Side-chain recognition between a minibinder and a pyridoxamine 5'-phosphate oxidase domain protein

The target is a pyridoxamine 5'-phosphate oxidase N-terminal domain-containing protein from Streptosporangiales, and the sequence used here may be a single domain of it. Its binding site combines a largely nonpolar helical surface with neighbouring strands and loops that carry a tyrosine and several basic residues.

The target sequence is: MASGKRDKIKMSPEEIAAFLDESFKVQVATIGKDGEPHLVTMFYALLEGRIAFTTYRSSQKVLNLRRDPTMTCLVEDGVQYSELRGVALYGTGRIVEDMDELMKVGVVVGSRMAGLPVPKVGEPVDPAFAEGVRQAMSKRVLVVMEPDRIVSWDHAKA

The starting design, an 84-residue minibinder, is: GKTRERQIAETEAKIAETEAKLQRAKREYRELLGADPDLSTVEAALDAADESADNDALENLLVLIIIFMNLLKGAREKLRALEQ

At the start, the binder's third helix lays V63, L64, I66, I67, F68 and L71 against a target patch that includes M113, A114, F129, V133 and A136. Nearby, binder L46 and E59 meet target Y56, and binder D47 forms a salt bridge with target K139. All structures and binding effects here are computed, not measured, and may be mistaken.

Round 1 makes the edit I66→N, with which the binder is predicted to hold the target less tightly. In the third helix, I66 rests against target G132, Q135 and A136, whereas asparagine only grazes them. Glycine and alanine offer a side chain no polar partner, so a nonpolar group probably covers them better than an amide does. New backbone hydrogen bonds elsewhere do not make up the difference, and the starting design remains the current lead.

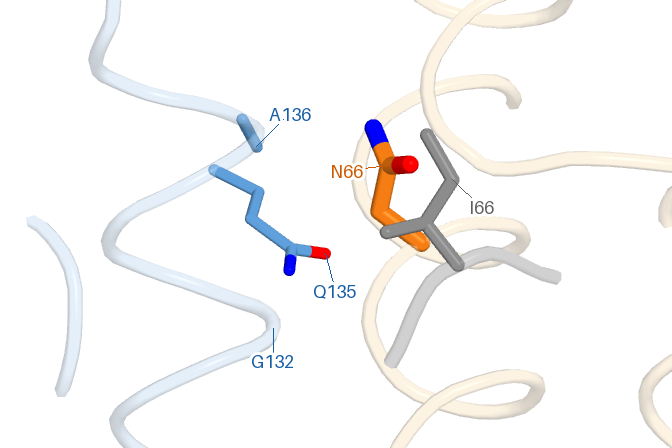
Binder edit I66→N beside target G132, Q135 and A136, with the old side chain in gray, the new one in orange and target residues in blue. In every panel, a dashed line is a polar contact in that particular model; the text follows the consensus of the predictions, so the two can differ.

Round 2 tries L46→A/D56→L, after which modelled binding remains comparable. In the second helix, alanine gives up the leucine's contact with target Y56, and its backbone hydrogen-bonds to target K139. In the third helix, D56 had only skimmed target T41, while leucine settles against T41, M42 and F43. A loss of packing at one position may offset a gain at the other, or both may matter little. Neither edit is kept.

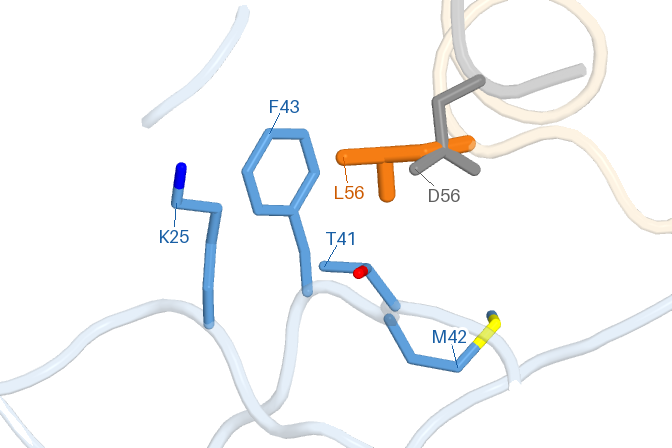
Binder edit D56→L with target K25, T41, M42 and F43.

Round 3 gives the E43→N/D54→Y variant, by the model's reckoning a weaker binder than the current lead. Binder E43, in the second helix, lies at the fringe of target K139, and the loop residue D54 at the fringe of target H38, S59 and K61. Neither replacement finds a lasting contact, and binder N70 loses touch with target E131. Removing two acids near lysines may reduce electrostatic attraction, though the cost cannot be assigned to either edit. Both are dropped.

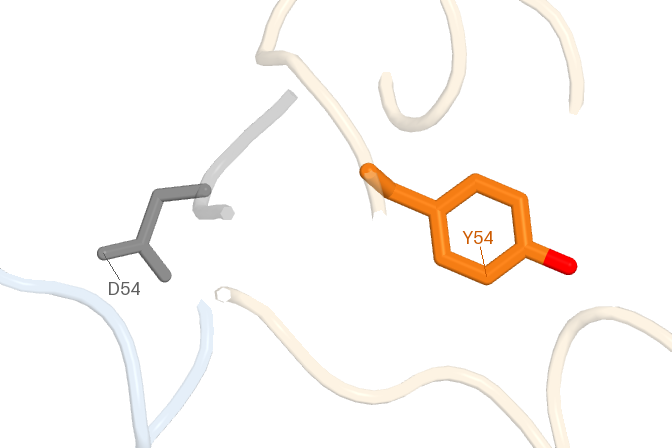
Binder edit D54→Y, with the old binder laid onto the new pose and no target residue near enough to draw.

In round 4, I67→M leaves the design a far weaker binder in the prediction. From the third helix, I67 presses against target F129 and V133. Methionine keeps F129 but trades V133 for G110, and binder N70 again parts from target E131. The compact, branched isoleucine presumably fills this spot in a way that a longer, flexible chain cannot, although both are hydrophobic. I67 stays.

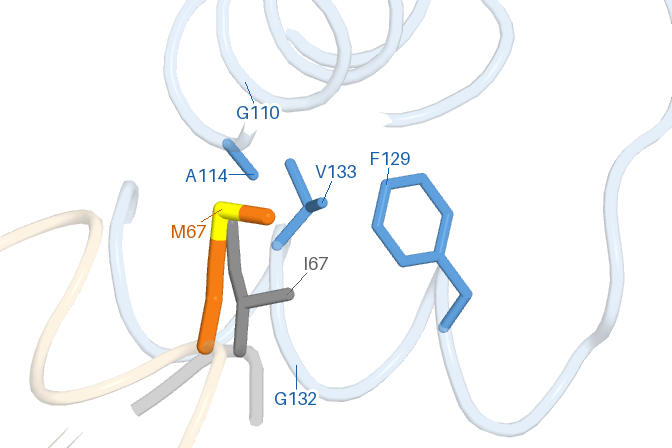
Binder edit I67→M among target G110, A114, F129, G132 and V133.

Round 5 introduces L71→M, with which the binder is computed to grip the target more tightly. One helical turn beyond position 67, leucine touches target A128 and F129. Methionine retains F129 and exchanges A128 for the loop residue L116. Its reach probably lets it span these larger nonpolar side chains. Elsewhere, binder D50, A53 and I67 gain contact with target K139, Y56 and G132, respectively. The variant becomes the current lead.

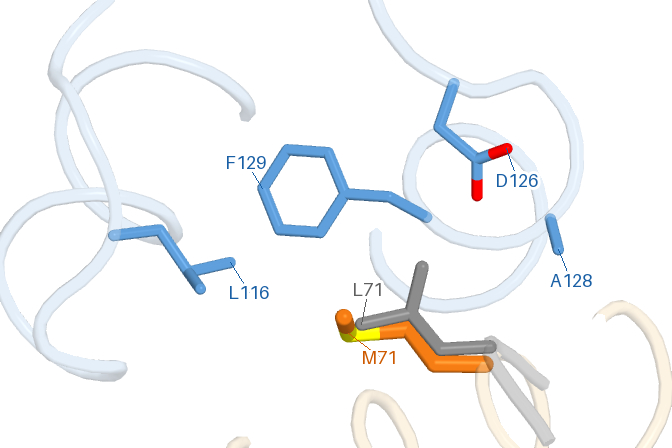
Binder edit L71→M with target L116, D126, A128 and F129.

After E59→M in round 6, predicted binding is little changed. In the current lead, this third-helix glutamate leans on target Y56 and forms a salt bridge with target R140. Methionine preserves only the tyrosine contact. The salt bridge may be worth little once the cost of stripping water from its charges is paid, or better nonpolar packing may replace it. The edit is not carried forward.

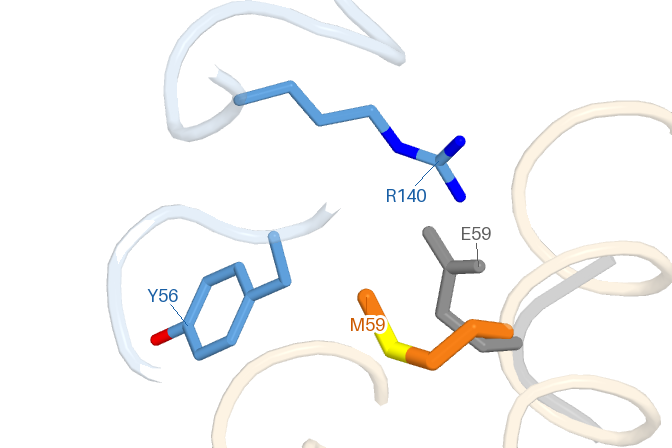
Binder edit E59→M beside target Y56 and R140.

Round 7 tests F68→V/M71→D, which the model rates a far weaker binder than the current lead. Beforehand, these third-helix residues cover nonpolar surface, F68 on target A114 and M71 on target L116 and F129. Afterwards the binder cannot be placed reliably, so no new contacts can be described. Shrinking an aromatic residue and putting a charge against a hydrophobic patch are both plausible causes, and this pair does not separate them. Both edits are discarded.

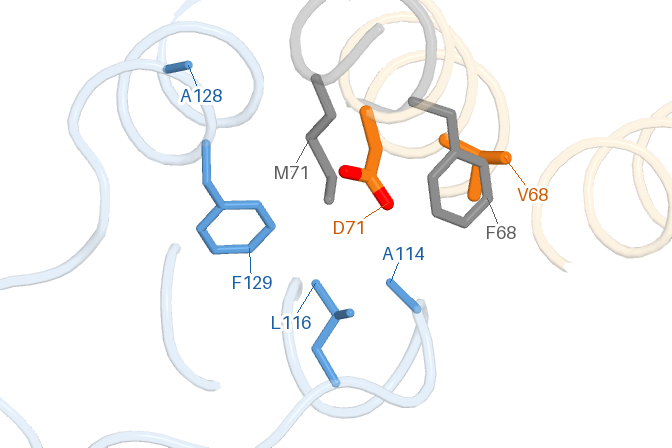
Binder edits F68→V/M71→D with target A114, L116, A128 and F129.

In round 8, V42→Y/D56→E is expected to leave the design an equally good binder. In the second helix, V42 only brushes target Q135, and tyrosine makes no persistent contact. At binder position 56, the longer glutamate turns marginal contacts into packing on target M42 and a salt bridge with target K61, while binder A53 loses target Y56. The acid suits the lysine, but the pair of edits shows no net benefit, and the current lead stands.

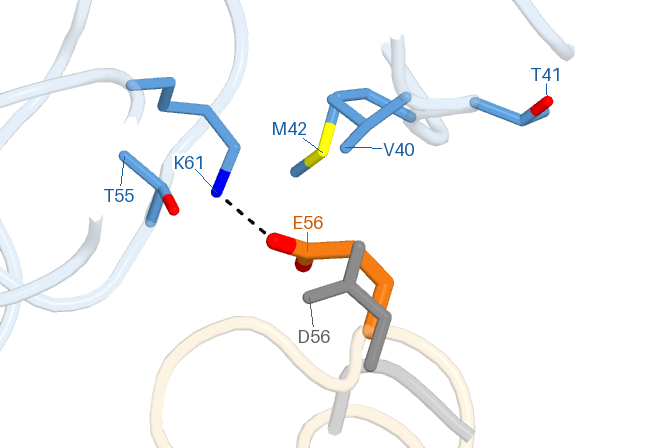
Binder edit D56→E with target V40, T41, M42, T55 and K61.

With E12→K/S52→V, in round 9, the binder is predicted to bind far more tightly. Position 12 lies in the binder's first helix and position 52 in a loop, and neither holds a contact with the target before or after. Elsewhere, binder D50 gains a hydrogen bond to target Y56, and binder D56 settles against target M42. Valine might adjust the loop between those two binder residues, but the contacts do not explain so large an effect or show which edit causes it. Both pass into the current lead.

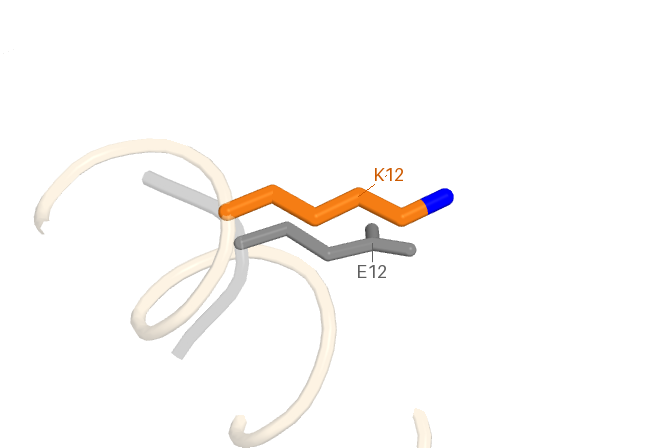
Binder edit E12→K, with no target residue close enough to be shown.

Round 10 brings A53→I, after which computed binding stays about the same. This loop alanine touches target Y56, and isoleucine extends the contact to target S58 and S59. At the same time, binder D56 loses target M42 and its salt bridge to target K61, and binder E59 leaves target Y56. The added bulk seems to win contact at its neighbours' expense. Alanine is retained.

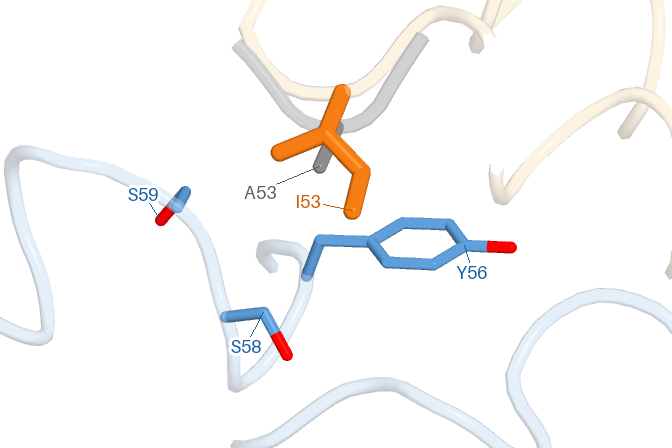
Binder edit A53→I beside target Y56, S58 and S59.

The L64→V variant of round 11 is, in the model, as good a binder as the current lead. Both leucine and valine reach target M113 and A114 from the third helix, which suggests that a smaller nonpolar residue suffices here. Surrounding contacts shift both ways: binder F68 gains target L116, for example, while binder V63 loses target M137. The current lead keeps L64.

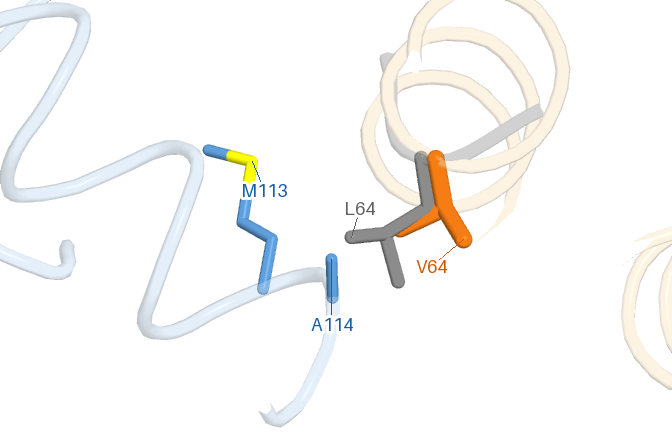
Binder edit L64→V against target M113 and A114.

In round 12, L46→E makes for a much weaker predicted binder. In the current lead, L46 hydrogen-bonds to target K139 through its backbone, and glutamate does the same. The losses lie elsewhere: binder K21 gives up a hydrogen bond to the backbone of target A114, and binder D56 and V63 part from target M42 and M137, respectively. An acid might seem suited to the nearby lysine, but its charge may unsettle the seating of the binder's helices. The local contact alone does not account for the result, and the edit is dropped.

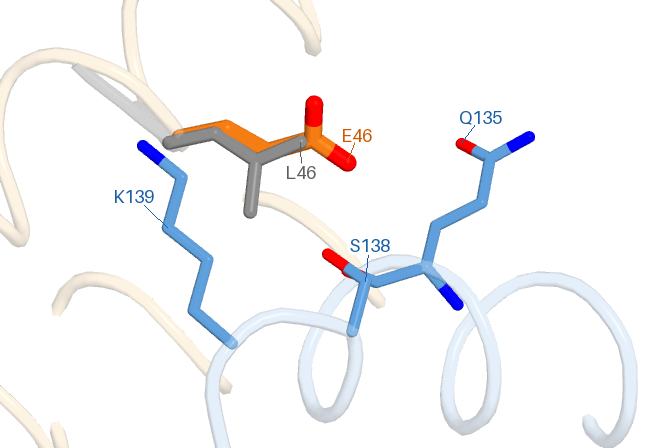
Binder edit L46→E near target Q135, S138 and K139.

Round 13 makes the edit E59→Q, and the binder is modelled as binding more tightly. In the current lead as it now sits, E59 touches target Y56 without its earlier salt bridge. Glutamine keeps Y56 and hydrogen-bonds to target R140, which also comes against binder V63. A neutral amide may engage the arginine at a lower cost of burial than a carboxylate, and methionine, which made no difference earlier, cannot offer the same bond. Q59 joins the current lead.

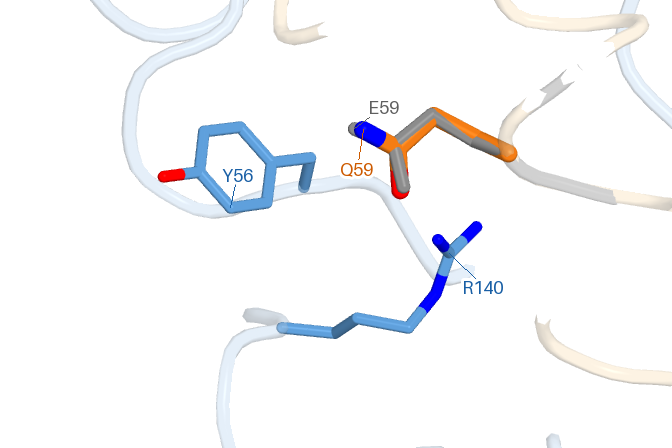
Binder edit E59→Q beside target Y56 and R140.

Following A53→K/N70→Q in round 14, predicted binding remains comparable. Lysine rests on target Y56 as the loop alanine did, presumably through its hydrocarbon stem. In the third helix, N70 lies against target E131 and G132 and hydrogen-bonds to target Q135, while glutamine touches the same residues without that bond. The bond therefore looks dispensable, at least in this pairing. Neither edit is adopted.

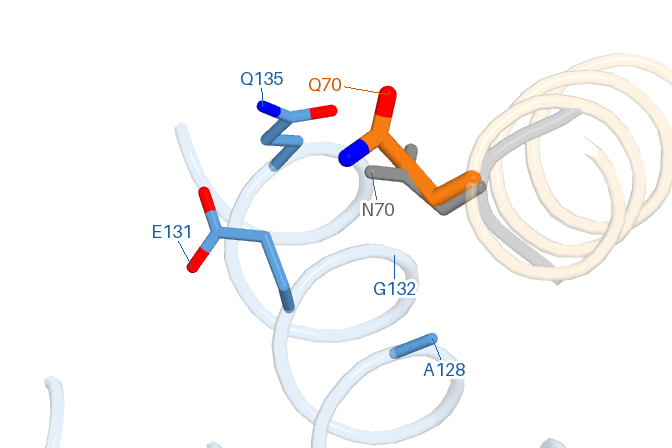
Binder edit N70→Q with target A128, E131, G132 and Q135.

Round 15 tests L46→T/Q59→V, by the model's estimate a far weaker binder than the current lead. Threonine touches target K139 but lacks the backbone hydrogen bond. Valine scarcely reaches target Y56 and R140, both of which glutamine engaged. Binder K21 and D54 also lose their hydrogen bonds to the backbones of target A114 and Q60. Short, beta-branched residues have limited reach and tend to sit poorly in helices, so either edit could contribute. Both are set aside.

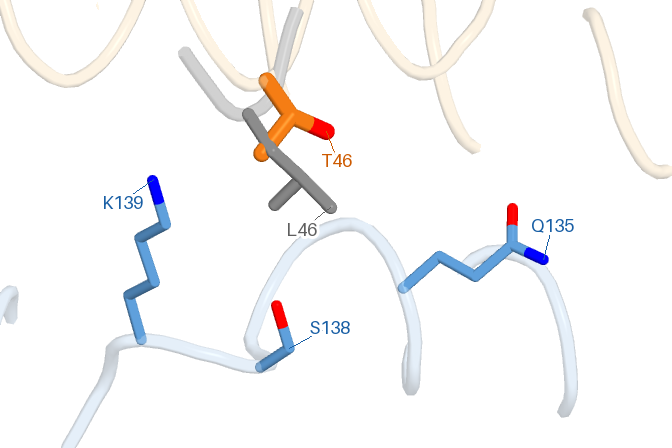
Binder edit L46→T near target Q135, S138 and K139.

In round 16, A53→P leaves an equally good binder in the prediction. Proline meets target Y56 just as alanine does, and the loop apparently accommodates its constrained backbone. Every residue tried at this position keeps the tyrosine contact, which may explain the tolerance. The current lead is unchanged.

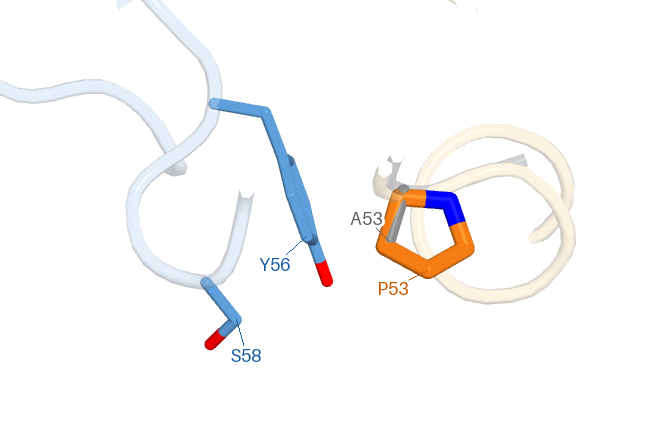
Binder edit A53→P beside target Y56 and S58.

The best design of the series is the lead from round 13, which carries E12→K/S52→V/E59→Q/L71→M. It is predicted to bind far better than the start, and its interface is modelled with confidence.

Its sequence is: GKTRERQIAETKAKIAETEAKLQRAKREYRELLGADPDLSTVEAALDAADEVADNDALQNLLVLIIIFMNMLKGAREKLRALEQ

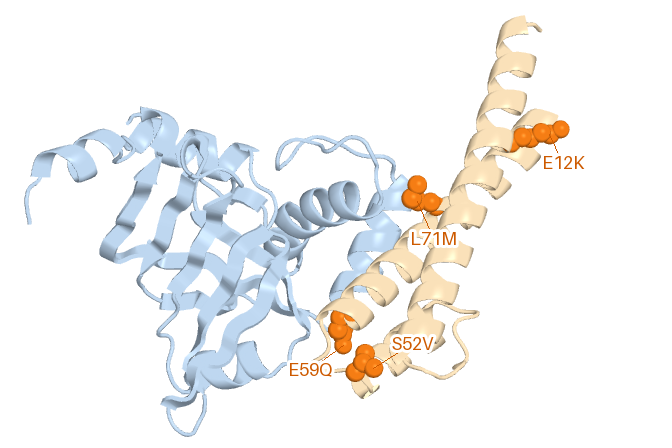
The whole final complex, with the target in pale blue, the binder in pale orange and the side chains that differ from the start as orange spheres.

Against this target, the predictions favor a nonpolar helical face whose side chains are matched to the surface by shape. Binder I66 covers target Q135 and A136, the branched I67 fits against target F129 and V133, and the longer M71 reaches target L116 and F129. Binder V63, L64 and F68 complete the face around target M113 and A114, with valine serving equally at position 64. Beside this patch, the predictions favor glutamine at binder position 59, against target Y56 and R140, and leucine at position 46, near target K139. They also favor binder K12 and V52 as a pair, though neither has a stable contact with the target.

Binder positions 53, 56 and 70 appear tolerant, and extra contacts there bring no predicted gain in the variants tried. The edits to avoid are a polar amide at 66, methionine at 67 and an acid at 46. On the less specific evidence of paired edits, the predictions also disfavor removing the acids at 43 and 54, shrinking 68 while charging 71, and placing short, beta-branched residues at 46 and 59.